Variants of a minibinder against RNA polymerase subunit sigma-24

The target was RNA polymerase subunit sigma-24 from Alphaproteobacteria.

Target sequence: MPRASRLSESEKEDSLLAIDARNGSQSAFNRLMDKHYPAVMRYLSGHVQDIDQAYDIAQDTFVAVFRNLDRYDPQRPLLAWVFVIARNKARDHHRRRKALRWVGLDGERDDFVSDAPNPEEIASSASNLERAQGLLEALPEGLRTPLLLSVTDDLSLVQIGDIMGLSAKAVEVRIYRARKFLKEQYSE

Starting binder sequence: MGSRKLERYREDGRYYILLTFEYGDRTVEILFSSEDGRTYRLGDKEFSDREARFHARRAELAYLALRR

This is the structural model for those sequences.
């Protein structure tokens, strides 16, 4: 099958805008960024603990997209390529945070109160929020990334595999393992 | 059964961001409330509007991923 016949109308629009942006149209690039910024932010919100970090990584992502438009293959979905870049930027951020934690001088003010909330707090909003955040933070990156990409609209296992450099089957296995991990962590 | 809903709304002069998520036979709620639509509270913590929306979205992703 011809590769071009597999792109949706929205993806064909992206390819045309990317070609225009490559040729110097700043308005075409701004349209691409505005169109896809929400999906990138949704993905990044699963990887980082605070919104400012998410915005910094998103900005770095789209700067890199702009600078590397000449390397984009218009026969492939643009968003998948954008996610390759976003994943790389998020991994760089994760490594930097890991190195900072290794130094062990982040204040010590958060001796984690390891106590579970009392039973009446099981229904509390604060307890529910902390549990949700803990689920994402407990996942290793190799399981977290494919899981998060799988809950983003319009990505197939093949596309996730292309982003991660994995086969579609390997992605499927990792998503299964990630879900199993989350169910075990979610107590009961 | 497996429904979820993330809403931002105003009621009786107060502002709310509510995530409702069903898992098993339980309903999980995460509610941020605000008097001015700029500073939201959840428990004893405060969040700006965009922080509250960010954390609500993050929690939604965690629960959606858990269910799927």
């Amino acid at each position: 099958m011809p590769r071009a016949s597999r792109l949706s109308e929205s993806e064909k629009e992206d390819s045309l805008l990317a070609i225009d942006a490559r040729n110097g149209s700043q308005s075409a690039f701004n349209r691409l960024m505005d169109k896809h910024y929400p999906a990138v932010m949704r993905y990044l919100s699963g990887h980082v603990q605070d919104i400012d970090q998410a915005y910094d990584i998103a900005q770095d992502t789209f700067v890199a997209v702009f600078r590397n438009l000449d390397r984009y293959d218009p026969q492939r979905p643009l968003l998948a390529w954008v996610f390759v870049i976003a994943r790389n930027k998020a991994r760089d951020h994760h490594r930097r945070r890991k190195a900072l934690r290794w130094v062990g001088l982040d204040g010590e003010r958060d001796d984690f109160v390891s106590d579970a909330p009392n039973p009446e707090e099981i229904a509390s909003s604060a307890s529910n929020l902390e549990r949700a955040q803990g689920l994402l933070e407990a996942l290793p990156e190799g399981l977290r990334t494919p899981l998060l990409l799988s809950v983003t609209d319009d990505l197939s296992l093949v596309q996730i595999g292309d982003i991660m450099g994995l086969s579609a089957k390997a992605v499927e296995v990792r998503i299964y393992r990630a879900r199993k991990f989350l169910k075990e962590q979610y107590s009961e | 059964m497996g429904s979820r809903k993330l809403e931002r709304y105003r009621e009786d002069g107060r502002y709310y961001i509510l995530l409702t998520f069903e898992y098993g036979d339980r309903t999980v709620e995460i509610l941020f409330s605000s008097e001015d639509g700029r500073t939201y509270r959840l428990g004893d913590k405060e969040f700006s509007d965009r922080e509250a929306r960010f954390h609500a979205r993050r929690a939604e992703l965690a629960y959606l991923a858990l269910r799927r």

All structures and changes in binding described here came from prediction, and none was measured.

The first step introduced F47N into the starting binder, which served as the initial baseline. Phe47, on the binder's fifth strand, only grazed target Leu129. The variant's predicted affinity came out far behind, and no reliable bound structure was obtained. So little direct contact suggests that the ring mattered for supporting the binder's own fold, a role that a small, polar asparagine would fill poorly.

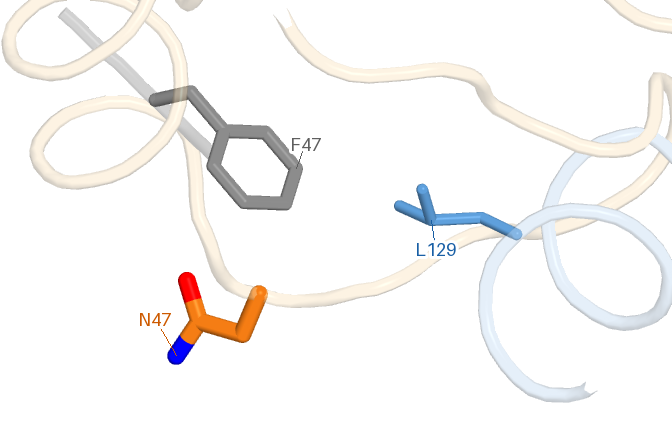
F47N laid onto the baseline pose near target Leu129, with the old side chain in gray, the new one in orange and the target in blue. Only one of the repeated predictions is pictured each time, with dashes for its possible hydrogen bonds; the text goes by what most predictions agree on, which may be fewer bonds.

Step 2 made the swap F54Y in the binder's helix, where Phe54 lay against target Ser45, Gln49, Asp50, Ile51 and Ala54. The computed effect on binding was favorable, and the variant became the baseline. Tyr54 still met Ser45, Ile51 and Ala54 and added a hydrogen bond to the backbone of target Val48, while binder Leu61 gained contact with target Leu148. The hydroxyl probably supplied a polar anchor while the ring preserved most of the packing.

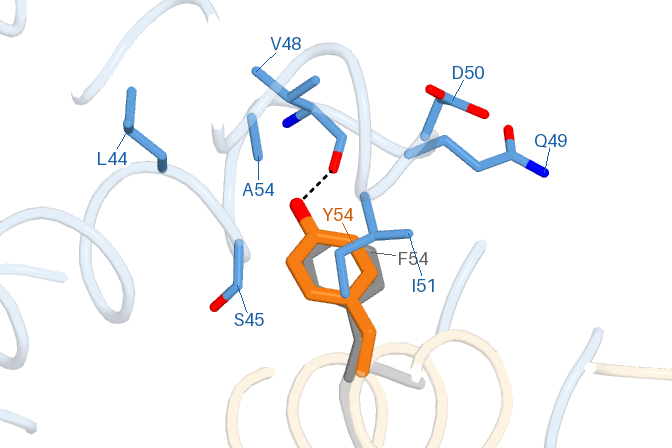
F54Y among target Ser45, Val48, Ile51 and Ala54.

In step 3, Y54M replaced that ring and its bond to target Val48 with a flexible side chain. The modelled interaction weakened sharply, so Tyr54 stayed. Met54 touched target Ser45, Asp50 and Ile51 but lost Ala54 and the hydrogen bond, although binder Arg68 gained contact with target Arg179. Hydrophobic character alone appeared insufficient at this site.

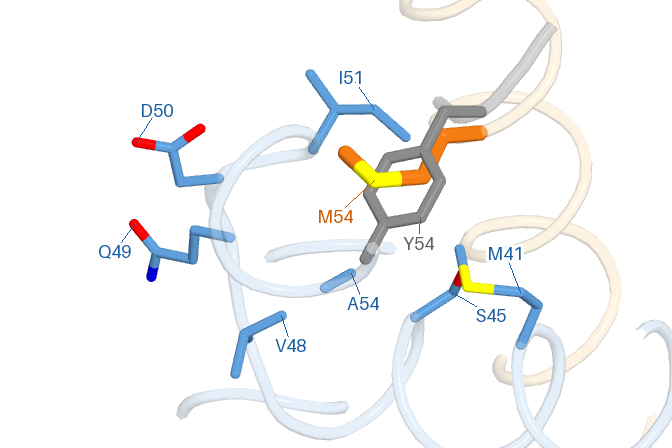
Y54M near target Ser45, Val48, Asp50, Ile51 and Ala54.

Step 4 placed R68Q at the binder's C terminus, where Arg68 had only marginal contact with target Val151, Arg179 and Lys183. Predicted affinity came out about even with the baseline, and the swap was not kept. Gln68 rested against Val151 and Arg179 and formed a backbone hydrogen bond with the latter. Neither these contacts nor the removal of a positive charge near basic target residues seemed to matter much.

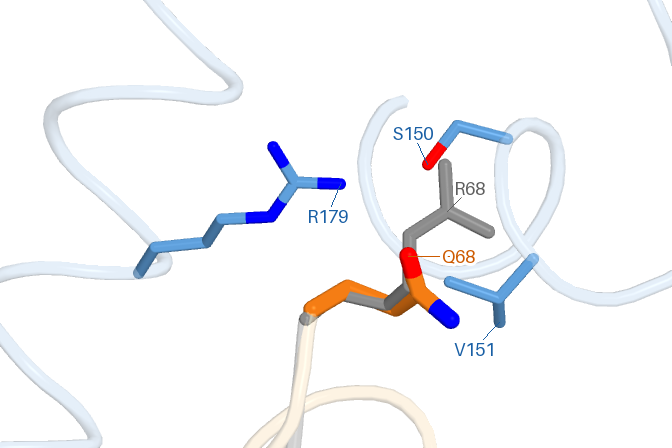
R68Q beside target Ser150, Val151 and Arg179.

Step 5, L66G, removed a helix side chain that packed against target Leu182, Lys183 and Tyr186. The effect on predicted binding was detrimental, and Leu66 was retained. Gly66 scarcely reached those residues. Binder Ala62 and Tyr63 gained backbone hydrogen bonds with target Tyr186, while Tyr63 lost its bond to target Asn128. Lost hydrophobic packing and glycine's low helix propensity may both have contributed.

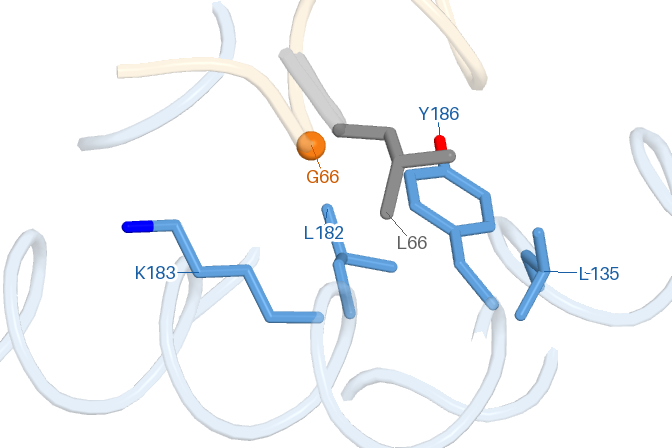
L66G with target Leu135, Leu182, Lys183 and Tyr186.

Step 6 combined V28Q/I30Y/L66E. On the binder's third strand, Val28 touched target Asn128 and Ile30 touched Asn128 and Leu129, while Leu66 occupied the patch around target Leu182. With these swaps, the predicted interaction weakened greatly, and the baseline stood. The complex could not be modelled with confidence. Making three hydrophobic contact residues more polar was plausibly costly, but their shares could not be separated.

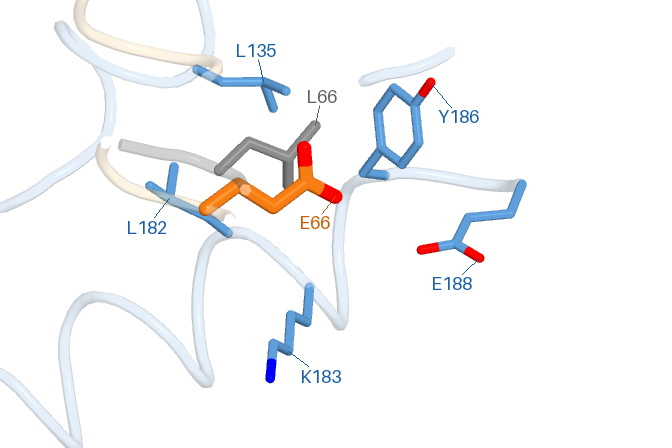
L66E near target Leu182, Lys183, Tyr186 and Glu188.

Step 7 paired Y54L/R58L in the helix. Tyr54 bonded to the backbone of target Val48, and Arg58 bonded to the backbones of target Ser45 and Val48 while touching Gln49 and Leu136. Computed affinity fell far behind the baseline, and the pair was dropped. No dependable binding arrangement emerged. Leucine side chains cannot form hydrogen bonds, so the swaps together probably released the helix from this stretch of target backbone.

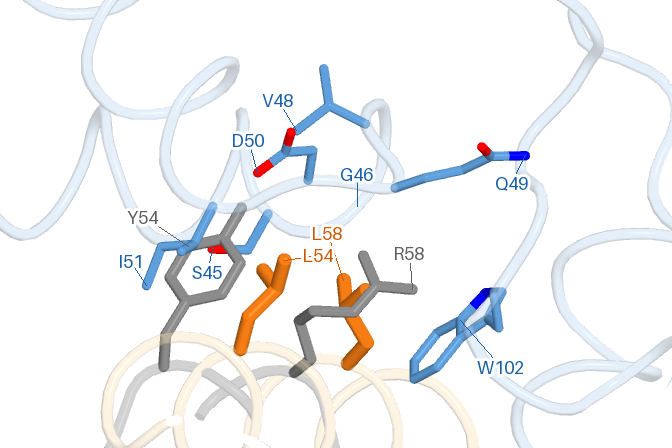
Y54L/R58L facing target Ser45, Val48, Gln49 and Ile51.

In step 8, G43W altered a binder loop residue that had no persistent target contact. The modelled effect on binding was strongly detrimental, and Gly43 remained. Trp43 reached target Ile122 and Ala126, and binder Arg68 gained contact with target Arg179. These additions did not explain the loss; the loop may have needed a backbone shape that glycine adopts more easily.

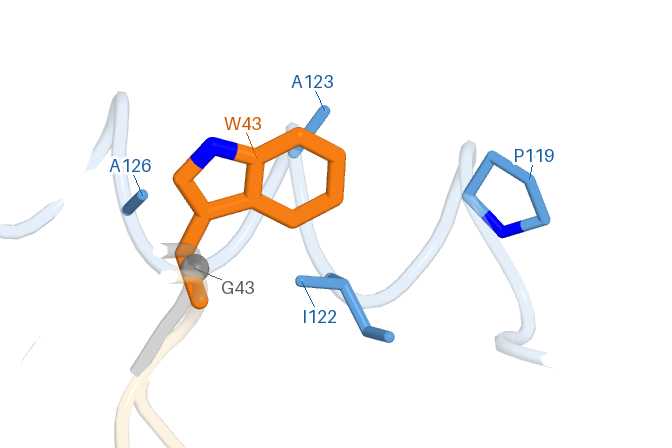
G43W beside target Pro119, Ile122, Ala123 and Ala126.

Step 9 introduced Y23E/R50E/Y54F. Tyr23, on the second strand, touched target Tyr186. In the helix, Arg50 met target Ile51 and Tyr55 and formed a salt bridge with Asp52, and Tyr54 bonded to target Val48. The computed interaction weakened, leaving the baseline unchanged. Glu23 made no lasting contact, Glu50 hydrogen-bonded to Tyr55 without the salt bridge, and Phe54 lacked the bond to Val48. Reversing step 2 probably contributed, though the other swaps may also have mattered.

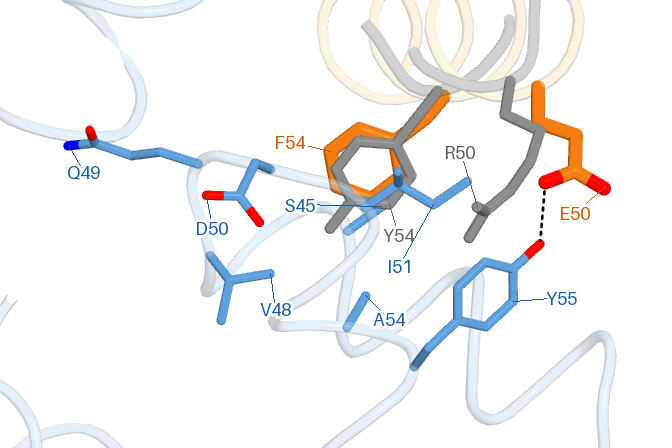
R50E/Y54F with target Val48, Ile51, Ala54 and Tyr55.

Step 10, A62Y, enlarged a helix residue that sat against target Ala132 and Leu136. The variant came out far behind in predicted affinity and was set aside. Tyr62 kept both contacts and also reached target Leu135, Leu182 and Tyr186. The likely difficulty was crowding, since a ring in a space suited to a methyl group could keep the helix from seating well.

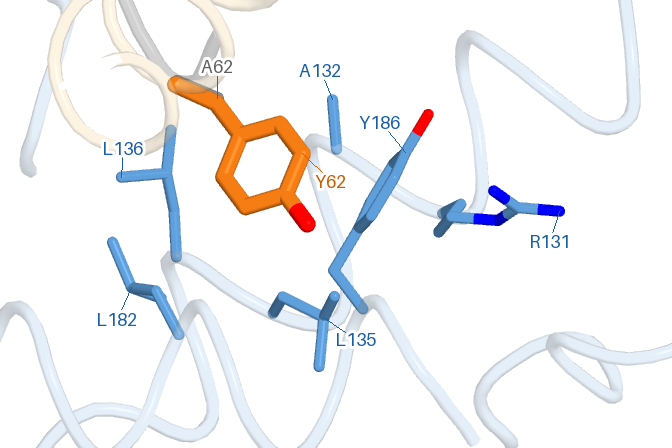
A62Y among target Ala132, Leu135, Leu136, Leu182 and Tyr186.

Step 11 made the swap A59W one helical turn away, where Ala59 lightly brushed target Leu129 and Ala132. The effect on computed binding was severely detrimental, and alanine was kept. The variant could not be placed reliably on the target. The sparse contacts of Ala59 apparently did not mean that there was room for an indole ring.

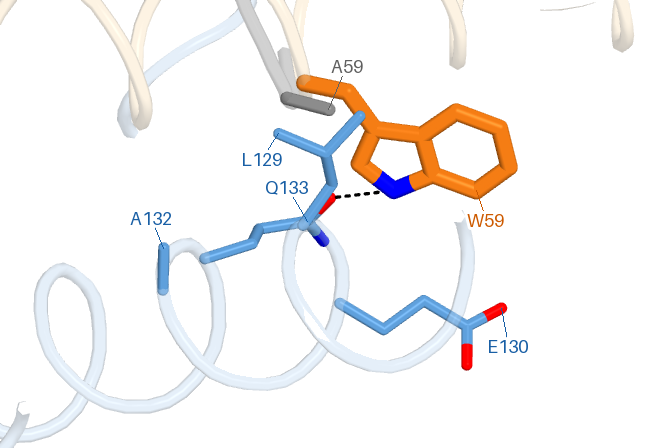
A59W near target Leu129, Glu130, Ala132 and Gln133.

Step 12 combined E29S/Y54F. Glu29, on the third strand, shared a backbone hydrogen bond with target Asn128, and Tyr54 held its bond to target Val48. Once both swaps were present, the predicted interaction weakened greatly, and neither was kept. Ser29 preserved the backbone bond, whereas Phe54 packed without bonding to Val48. The missing hydroxyl fitted earlier results, but the contacts did not account for the size of this loss.

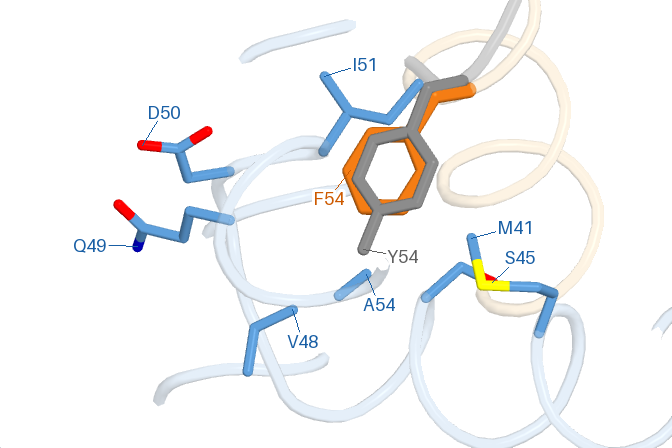
Y54F among target Ser45, Val48, Gln49, Ile51 and Ala54.

Step 13 introduced L42I/R50E/Y63F. Leu42, on the fourth strand, lay against target Ser125, Ala126 and Leu129, and Arg50 paired with target Asp52. Tyr63, in the helix, touched target Ala132 and Tyr186 and bonded to the backbone of Asn128. Predicted affinity came out ahead, and all three swaps entered the baseline. Ile42 and Phe63 kept their predecessors' packing, though the bond from position 63 was lost, and Glu50 exchanged the salt bridge for a hydrogen bond to target Tyr55. That bond or a subtly better fit may have helped, but no single swap could be credited.

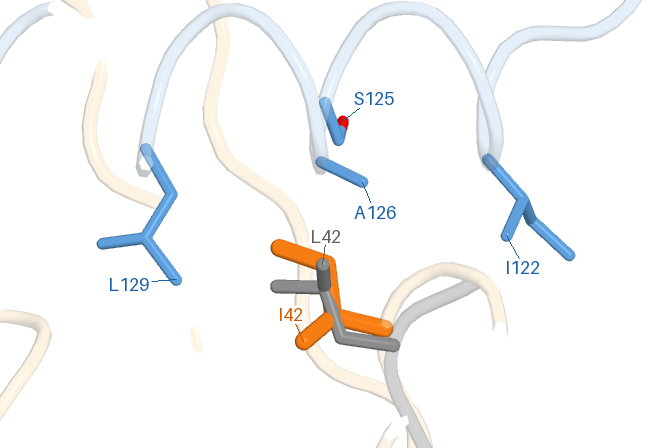
L42I against target Ile122, Ser125, Ala126 and Leu129.

In step 14, R8F changed a residue on the binder's first strand that made no stable contact with the target. The predicted effect on binding was essentially neutral, and the baseline was unchanged. Phe8 likewise stayed off the interface, which probably explained the indifference.

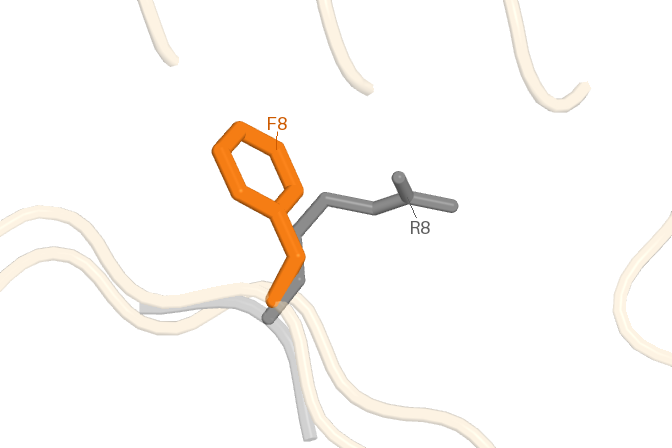
R8F, with no target residue near enough to be drawn.

Step 15 combined V28L/I42W/A65L. Val28 touched target Asn128, Ile42 met target Ser125, Ala126 and Leu129, and Ala65 in the helix contacted target Leu147 and shared a backbone hydrogen bond with Arg179. The modelled interaction weakened drastically, and the swaps were discarded. No trustworthy complex was obtained. Each swap enlarged a side chain already in contact, which suggested overpacking at one or more of these sites.

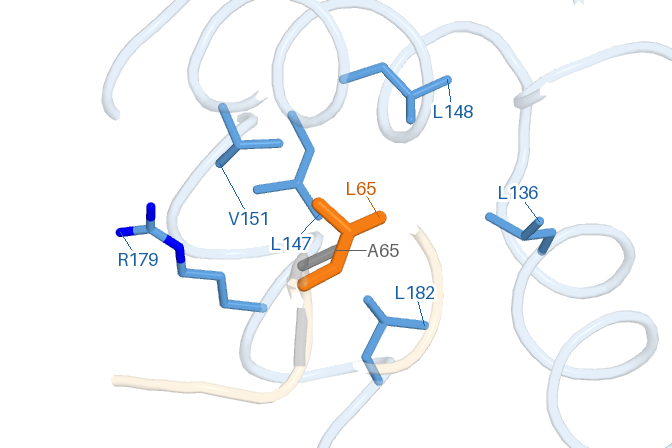
A65L near target Leu147, Leu148, Val151 and Arg179.

Step 16 made the swap R4V on the first strand, where Arg4 had no regular partner on the target. The variant came out ahead in computed affinity and became the baseline. Val4 had no such partner either, but binder Phe21 now rested on target Tyr186. Valine favors strand conformations and may have steadied the sheet, an indirect effect that the contacts could not establish.

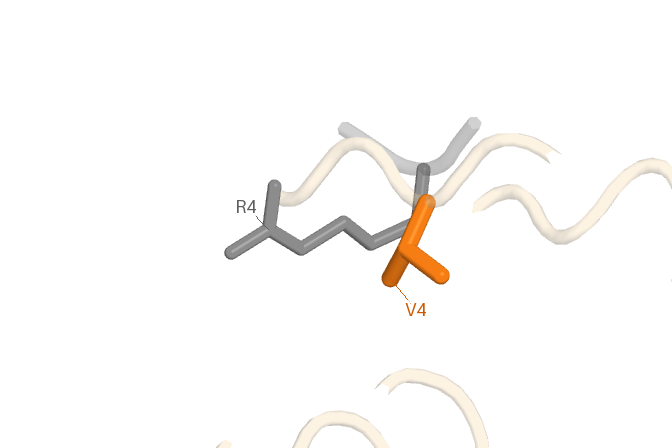
R4V, with no target residue close enough to show.

Step 17 introduced Y54L/R58H/A59Q. Tyr54 and Arg58 both bonded to the backbone of target Val48, and Arg58 also bonded to Ser45 and by now formed a salt bridge with target Glu137. Ala59 only skimmed target Leu129, Ala132 and Gln133. The effect on predicted binding was highly detrimental, and the baseline held. The bound arrangement was uncertain. As in step 7, replacing Tyr54 and Arg58 together probably removed key polar anchors, and Gln59 may have added crowding.

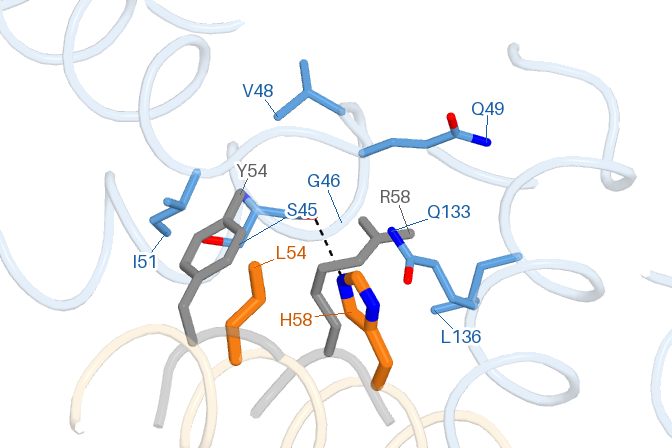
Y54L/R58H facing target Ser45, Val48, Gln49, Ile51 and Gln133.

Step 18 paired R8F/E46V, on the first and fifth strands, where neither original residue engaged the target consistently. With both introduced, the predicted interaction strengthened, and the pair was kept. Neither Phe8 nor Val46 made steady contact, so the interface offered no direct explanation. R8F alone had been neutral on an earlier baseline, which pointed toward E46V or the combination, perhaps acting through sheet stability.

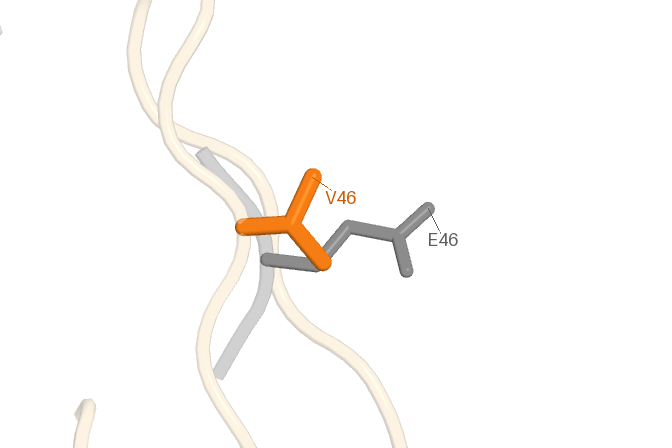
E46V, with no target residue within drawing range.

The best design overall carried R4V/R8F/L42I/E46V/R50E/F54Y/Y63F. It was predicted to bind far better than the starting binder, and its interface was modelled with confidence.

Final binder sequence: MGSVKLEFYREDGRYYILLTFEYGDRTVEILFSSEDGRTYRIGDKVFSDEEARYHARRAELAFLALRR

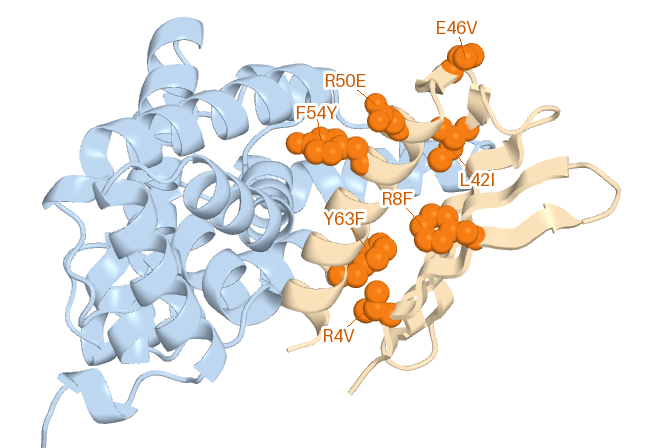
The whole final complex, with the target in pale blue, the binder in pale orange and the side chains that differ from the start as orange spheres.

The predictions favored a binder helix anchored to the target backbone around Ser45 and Val48. At binder position 54, tyrosine did better than phenylalanine or methionine, apparently because it offered both a ring and a hydrogen bond. Arg58 supplied further hydrogen bonds and a salt bridge to target Glu137, although it was never varied alone. Farther along the helix, the models preferred small residues at 59 and 62, facing target Ala132, and a hydrophobic side chain such as Leu66 against target Leu182, Lys183 and Tyr186. On the binder's sheet, Val28, Ile30, Phe32 and Ile42 covered the target helix from Ser125 to Leu129, supported by backbone hydrogen bonds at binder positions 29 and 31.

Outside the main contacts, the predictions favored keeping binder Phe47 and Gly43, and placing valine at 4 and possibly 46. They disfavored bulky rings at 43, 59 and 62, glycine at 66, the joint loss of Tyr54 and Arg58, and the tested combinations that made several hydrophobic contact residues larger or more polar. Additional contact with the target did not by itself improve predicted binding.